Engineer: The target is 2-amino-4-hydroxy-6-hydroxymethyldihydropteridine pyrophosphokinase from a Magnetococcales bacterium.

Target sequence: MIAGGGRVLAVVWIGIGSNLDAPVRRCCQAVTTMARHPRINLLDVSSFYRTQPVGLGRQPWFVNAVVRIATPLPPLALLRVLQRLEFRSGRNRCRETKNGPRPLDLDLLLYEQRVLRHSLLHLPHPEIPHRRFVLEPLAEISPRLPHPVLGKTIDLLLKETDDTSRVEMIASRLGWCVTGLPRR

Starting minibinder: DDDEDEEYMLAMFRALYVIIEKSGNPEFLKQLEEILKKLKENPENFKEAFKQFRKLRGQFFKSRRKEFEAAQ

This is the structural model for those sequences.
């Protein structure tokens, strides 16, 4: 495919998650690794959010974020890049993941307005409307982005979601950030 | 706890520093370093330093998006 004399870059949203012992550091490392990648141009990074695991027992907290990137890579090639990053991040700790923390999850959420139903990849990610830990960071950086199948904006999907899971922006735990925000 | 909040700050500072350094924009790097200097001098001003950090992050990524749009 030829873009008439220029390189064609796609805008893509990627979900990041980790609940290993240092999940903030792991998520930051994923962001910086993507920022250094020659085929990835970071356009935005959400705040980091803590989510308490659902269910019984004392599992480590999850940390979640979303990034917006520009890339010349088509969807499946980008997926392979993300999978390699996940594999390398988990190599030293995956043997104890039966009930343990997730070292790194990188999820391809949206690729432009593409709808794709491939055996290896579904776009948009089918869990977007059902997971507050995706919707909160995604709405932070792209609230007016339309969902290519549902036709609703991300901020509307966040308002309508049935997911009652607890999701807290990490910065808001400093107290004084909350008191400085207007309430309307 | 407090240690996790500091780990978050250090991680985010380091991540943003790497991102801005790759972009080749020394003005944003200088501003980030100034925020760190102020925090070191007056740790009790943590709230203000963190507010300035978030503002700088927003400005930087807004500038990146404008550059991307202009290159299209």
């Amino acid at each position: 495919m030829i873009a008439g004399g220029g390189r064609v870059l796609a805008v893509v949203w990627i979900g990041i998650g980790s609940n290993l012992d240092a999940p903030v550091r792991r998520c930051c490392q994923a962001v910086t690794t993507m920022a250094r990648h020659p085929r990835i141009n970071l356009l935005d990074v959400s705040s980091f959010y803590r989510t308490q695991p659902v269910g019984l027992g004392r599992q480590p907290w999850f940390v979640n974020a979303v990034v917006r990137i520009a890339t010349p890579l088509p969807p499946l090639a980008l997926l392979r890049v993300l999978q390699r990053l996940e594999f390398r991040s988990g190599r030293n700790r995956c043997r104890e993941t039966k009930n343990g923390p997730r070292p790194l999850d990188l999820d391809l959420l949206l690729y432009e307005q593409r709808v794709l139903r491939h055996s290896l990849l579904h776009l948009p990610h089918p869990e977007i409307p059902h997971r507050r830990f995706v919707l909160e960071p995604l709405a932070e950086i792209s609230p007016r982005l339309p969902h290519p199948v549902l036709g609703k904006t991300i901020d509307l999907l966040l308002k309508e979601t049935d997911d009652t899971s607890r999701v807290e922006m990490i910065a808001s735990r400093l107290g004084w950030c909350v008191t400085g925000l207007p309430r309307r | 706890d407090d240690d996790e909040d500091e780990e978050y700050m250090l991680a985010m500072f380091r991540a943003l520093y790497v991102i801005i350094e790759k972009s080749g924009n020394p003005e944003f790097l200088k501003q980030l370093e100034e925020i760190l200097k102020k925090l070191k001098e007056n740790p009790e001003n943590f709230k203000e330093a963190f507010k300035q950090f978030r503002k700088l992050r927003g400005q930087f990524f807004k500038s990146r998006r404008k550059e991307f749009e202009a290159a299209q």

Analyst: All structures and outcomes here are computed predictions, not laboratory measurements.

Engineer: Binder Ala11, in helix 1, touches target Cys28. Does Ala11Leu cost us any binding?

Analyst: No, it gains predicted binding and is carried forward. Leucine reaches target Val24 and Arg25 as well as Cys28, probably burying more surface, and binder Glu7 gains a salt bridge to that arginine.

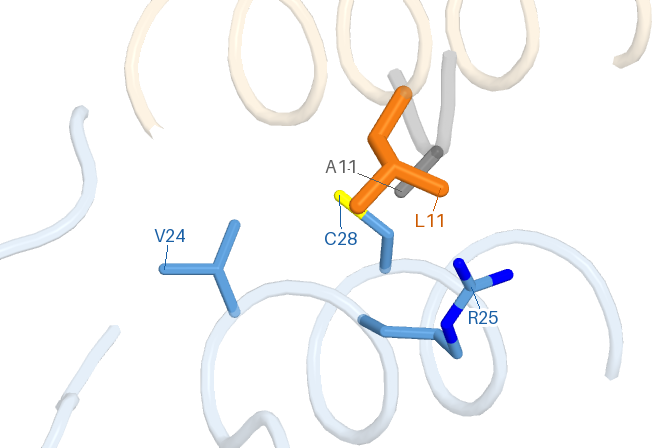
Ala11Leu, with the old side chain gray, the new one orange, and target Val24, Arg25 and Cys28 blue. Throughout, dashed lines are the polar contacts of just the one model drawn; a bond that most other predictions lack is treated as absent in the text.

Engineer: Binder Met9 and Leu10, in helix 1, have no lasting target contacts. Assuming Met9Tyr/Leu10Lys, is binding predicted to drop?

Analyst: No, it's predicted to stay level, so neither is kept. The tyrosine meets target Leu174 to no evident benefit, and the lysine finds no partner.

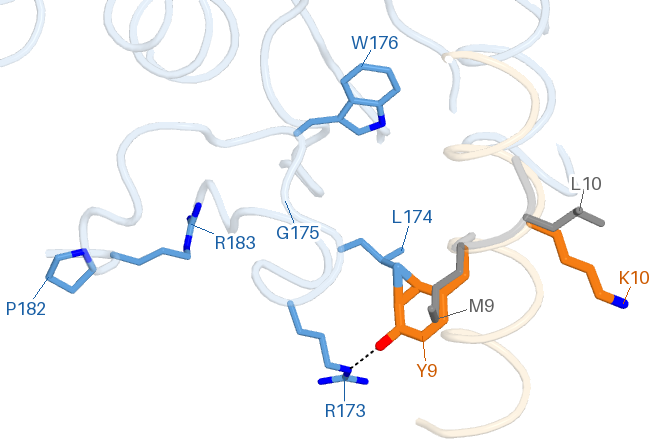
Met9Tyr/Leu10Lys with target Arg173, Leu174, Gly175 and Trp176.

Engineer: Binder Ser23 in helix 1 and Arg54 in helix 3 also lack steady partners. How does Ser23Tyr/Arg54Asp affect the bound state?

Analyst: The modelled bound state is greatly stabilised, and both are kept. Tyrosine lies against target Leu42 and hydrogen-bonds to its backbone, while the aspartate stays unengaged. Other contacts shift, with binder Ala15 replacing Leu11 against target Cys28. The tyrosine offers a plausible explanation, but this mutant cannot separate the substitutions.

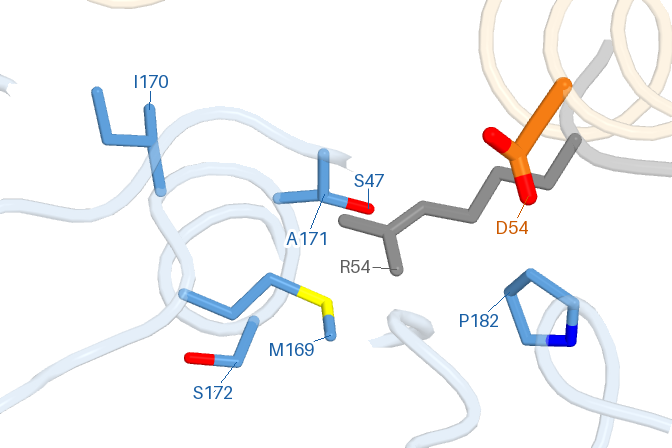
Arg54Asp with target Ser47, Ile170, Ala171 and Ser172.

Engineer: Binder Arg64, in helix 3, hydrogen-bonds to the backbone of target Leu42. Is Arg64Ala a better binder than the best design so far?

Analyst: No, it's predicted to be far poorer, so arginine stays. Alanine only grazes target Leu42 and Leu43. Losing the side-chain hydrogen bond probably matters, even though binder Arg65 gains one to the backbone of target Leu43.

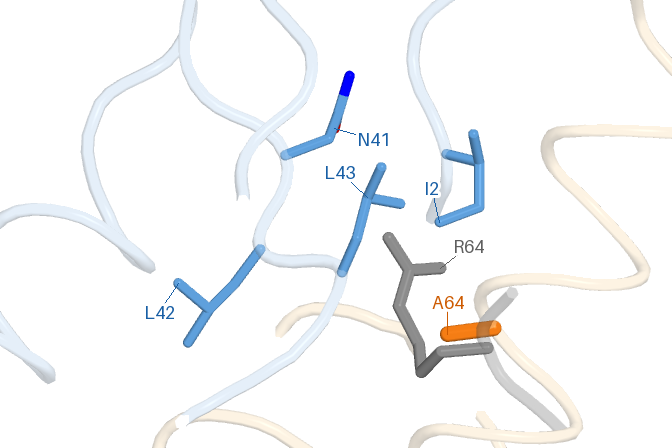
Arg64Ala with target Asn41, Leu42 and Leu43.

Engineer: In helix 1, binder Glu4 brushes target Arg173, and binder Lys22 hydrogen-bonds to the backbone of target Ala35. Is Glu4Gln/Lys22Thr tolerated?

Analyst: Yes, predicted affinity even improves, and both go forward. Glutamine skims target Arg50, and threonine rests against target Arg36. Binder Tyr23 takes over the bond to target Ala35, perhaps because the shorter threonine leaves room. Some packing elsewhere is lost, and neither substitution can be credited alone.

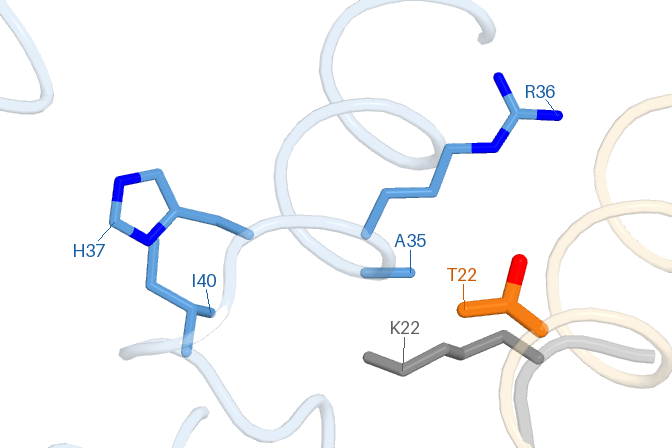
Lys22Thr with target Ala35, Arg36 and His37.

Engineer: Binder Ala15, in helix 1, sits against target Cys28. Does Ala15Met cost us anything?

Analyst: No, it gains predicted binding and joins the best design so far. Methionine keeps that contact and adds target Val31, Thr32 and Phe48. Its flexible chain likely fills a largely nonpolar space that alanine leaves empty.

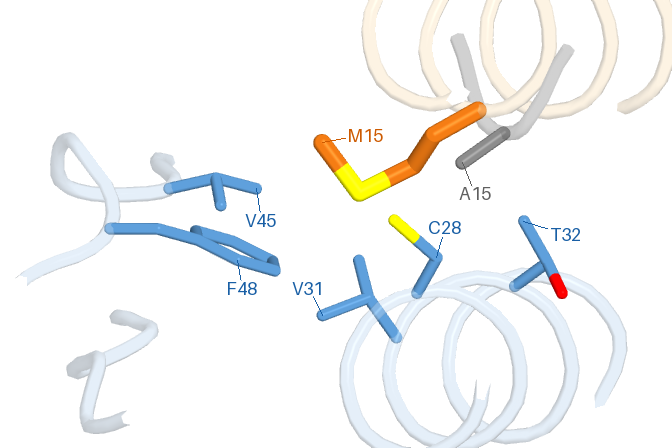
Ala15Met with target Cys28, Val31, Thr32 and Phe48.

Engineer: Binder Lys47, in helix 3, just reaches target Leu174 and Gly175. Assuming Lys47Ala, should binding drop?

Analyst: No, it's predicted to stay level, and we retain lysine. Alanine has no persistent contact, suggesting those glancing touches contribute little.

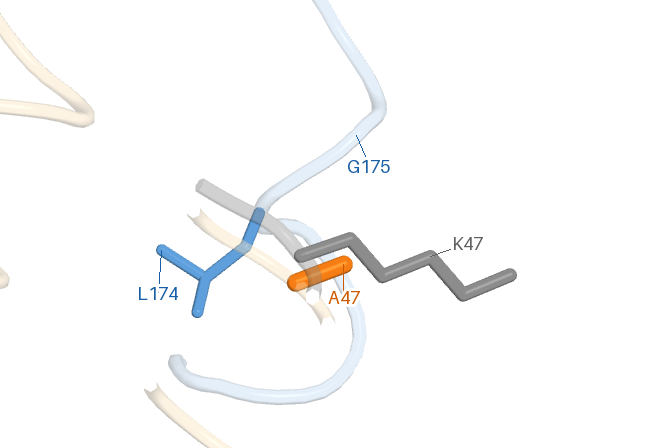
Lys47Ala with target Leu174 and Gly175.

Engineer: In helix 1, binder Ile19 touches target Leu42, while binder Tyr23 contacts target Ala35 and Leu42 and hydrogen-bonds to their backbones. How would you characterise the impact of Ile19Pro/Tyr23Met?

Analyst: The modelled bound state is greatly destabilised, and the mutant is dropped. It has no reliable placement, so new contacts cannot be read. Proline may disrupt the helix, and methionine lacks tyrosine's hydrogen-bonding hydroxyl; either or both could be responsible.

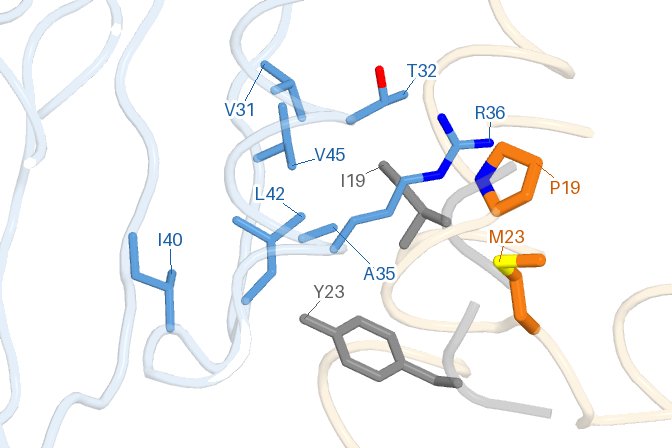
Ile19Pro/Tyr23Met laid onto the earlier design's pose, with target Ala35, Ile40 and Leu42.

Engineer: Binder Tyr8, in helix 1, contacts target Val24, Ile170 and Leu174. Binder Phe68, in helix 3, contacts target Leu9, Val11, Leu43 and Ala70. Is Tyr8Glu/Phe68His the better binder?

Analyst: No, they're predicted to be on par, so neither substitution is kept. Glutamate retains target Val24 and forms a salt bridge with target Arg50, while histidine retains target Leu9 and Leu43. The new bridge may offset the reduced packing and the loss of binder Glu7's bridge.

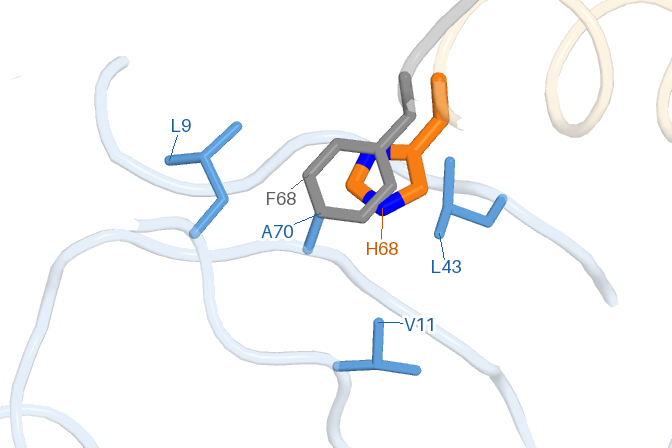
Phe68His with target Leu9, Val11, Leu43 and Ala70.

Engineer: Is Phe68His alone tolerated at that same nonpolar patch?

Analyst: Yes, with predicted affinity about unchanged; phenylalanine stays. Histidine loses target Ala70 but covers the rest, so a smaller, more polar ring appears sufficient.

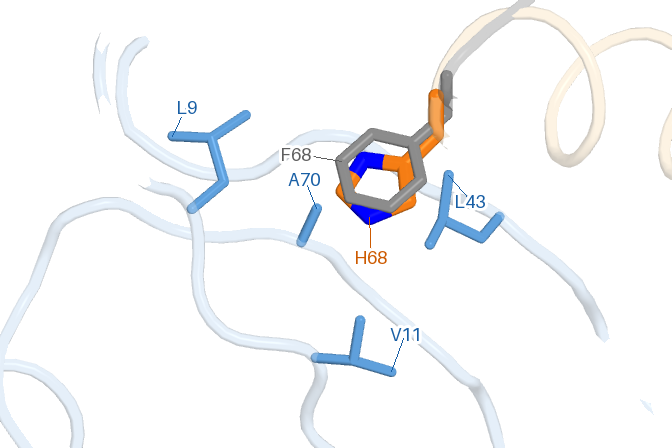
Phe68His alone with target Leu9, Val11, Leu43 and Ala70.

Engineer: Returning to binder Tyr8, against target Val24, Ile170 and Leu174, does Tyr8Phe cost us binding?

Analyst: No, predicted binding holds, and we stay with tyrosine. Phenylalanine adds target Phe48 and Ala171 without a clear gain, and the hydroxyl seems dispensable.

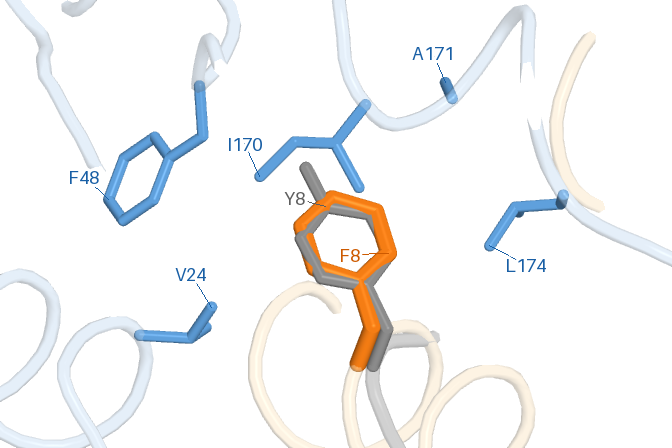
Tyr8Phe with target Val24, Phe48, Ile170, Ala171 and Leu174.

Engineer: Binder Val18 in helix 1 touches target Thr32, and binder Phe50 in helix 3 touches target Ala171 and Leu174. With Val18Ile/Phe50Tyr, is binding expected to fall?

Analyst: No, it's expected to stay level, and the pair is set aside. Isoleucine still meets target Thr32, while tyrosine keeps only target Ala171. Both are conservative changes, which may explain the tolerance.

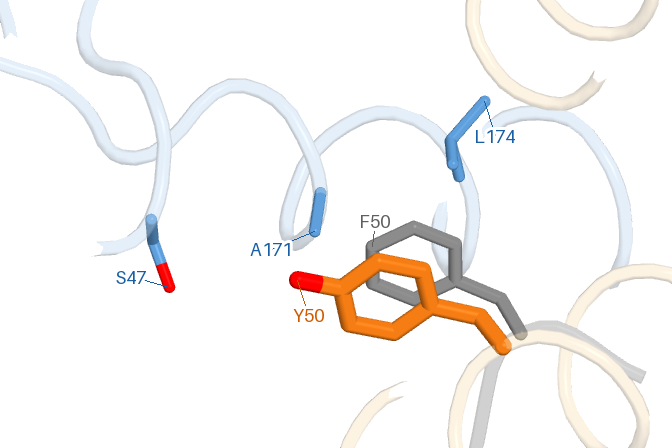
Phe50Tyr with target Ser47, Ala171 and Leu174.

Engineer: Binder Asp5, in helix 1, forms a salt bridge with target Arg173 and touches target Leu174. What does Asp5Leu do to the bound state?

Analyst: The computed bound state is about as stable, so aspartate remains. Leucine lies against both residues, and that packing may compensate for the lost charge pairing.

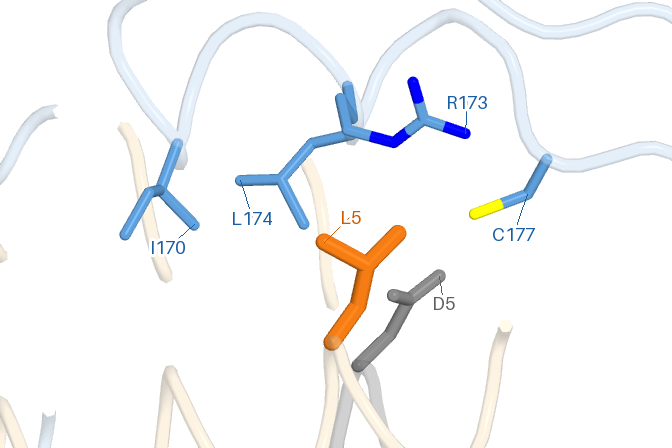
Asp5Leu with target Arg173 and Leu174.

Engineer: In helix 3, binder Lys47 grazes target Leu174 and Gly175, and binder Phe61 lies along target Leu42 through Val45. Is Lys47Tyr/Phe61Tyr better than the best design so far?

Analyst: No, predictions put them on par, and it isn't adopted. Binder Tyr47 meets target Gly175, while binder Tyr61 loses target Leu42 and binder Arg65 loses its bond to the target backbone. Each change may simply matter little.

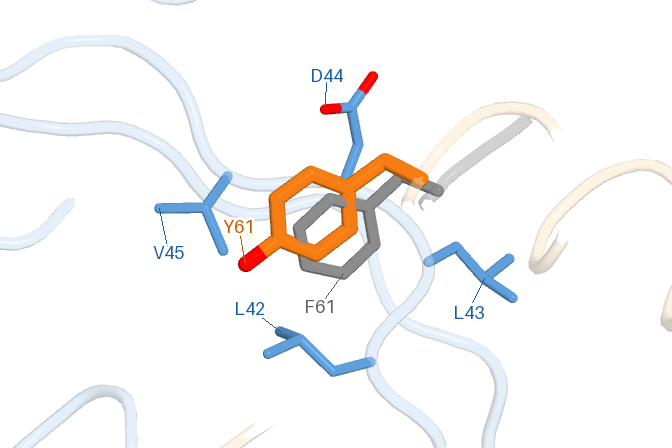
Phe61Tyr with target Leu42, Leu43, Asp44 and Val45.

Engineer: Binder Arg57, in helix 3, hydrogen-bonds to target Ser47 and the backbone of target Val45, and forms a salt bridge with target Glu140. Is Arg57Lys tolerated?

Analyst: Yes, with predicted affinity essentially unchanged; arginine stays. Lysine rests against target Val45 and keeps that backbone bond, so the other interactions appear replaceable.

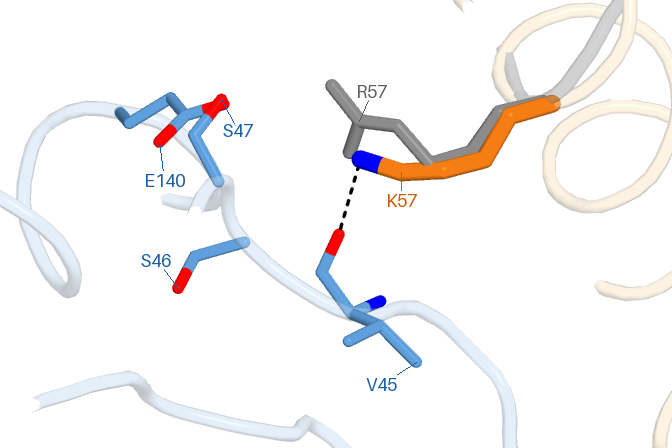
Arg57Lys with target Val45, Ser47 and Glu140.

Engineer: Binder Asp2, in helix 1, has no regular partner, and binder Phe46, in helix 3, touches target Val178. Does Asp2Gln/Phe46Trp cost anything?

Analyst: No, predicted binding holds, and neither goes forward. Glutamine brushes target Val178, and tryptophan spreads across target Leu174, Gly175 and Val178. The contacts don't explain why wider coverage brings no gain.

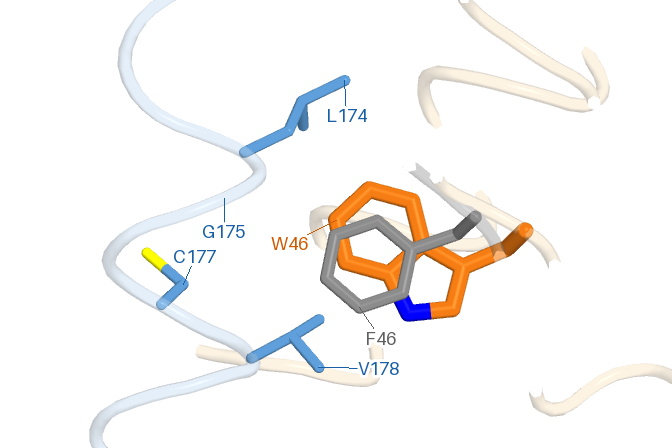
Phe46Trp with target Leu174, Gly175 and Val178.

Engineer: Assume Phe61Tyr alone, where the binder's ring lies along target Leu42 through Val45. Is binding predicted to drop?

Analyst: No, it's predicted to stay level, and phenylalanine is retained. Tyrosine keeps only target Asp44 and Val45. Binder Arg57 and Arg65 lose their hydrogen bonds to target Ser47 and Leu43 respectively, again suggesting those bonds are dispensable.

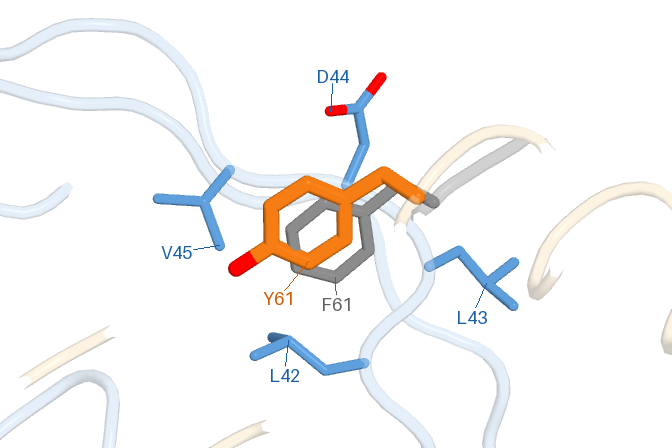
Phe61Tyr alone with target Leu42, Leu43, Asp44 and Val45.

Engineer: Which design is best overall?

Analyst: The one carrying Glu4Gln/Ala11Leu/Ala15Met/Lys22Thr/Ser23Tyr/Arg54Asp. It is predicted to bind far better than the start, with a confidently modelled interface.

Final sequence: DDDQDEEYMLLMFRMLYVIIETYGNPEFLKQLEEILKKLKENPENFKEAFKQFDKLRGQFFKSRRKEFEAAQ

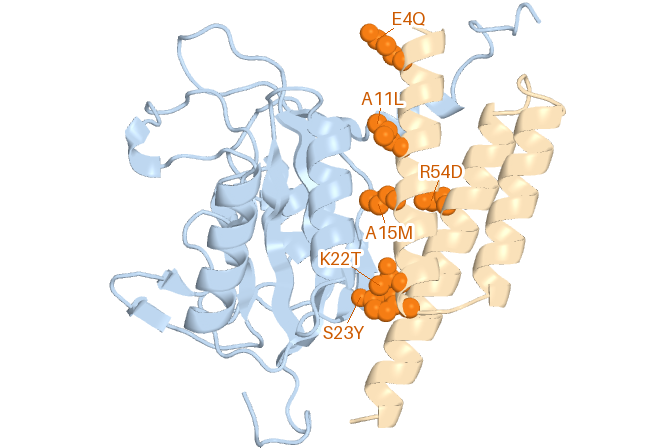
The final complex, target pale blue and binder pale orange, with side chains that differ from the start as orange spheres.

Engineer: What does this target want from a binder?

Analyst: The predictions favor larger nonpolar side chains on binder helix 1, with Leu11 and Met15 covering the target helix from Val24 to Thr32. They also favor hydrogen-bond donors that reach the target backbone at Ala35 and Leu42. Binder Arg64 has the direct evidence; the case for binder Tyr23, beside a short Thr22, comes from paired substitutions.

Binder rings at positions 8, 46, 50, 61 and 68 provide further packing but tolerate the changes tried, and either arginine or lysine serves at 57. Extra contacts around target Leu174 bring no predicted gain. The predictions argue against trimming binder Arg64 to alanine, and against putting proline at binder position 19 while removing the tyrosine at 23.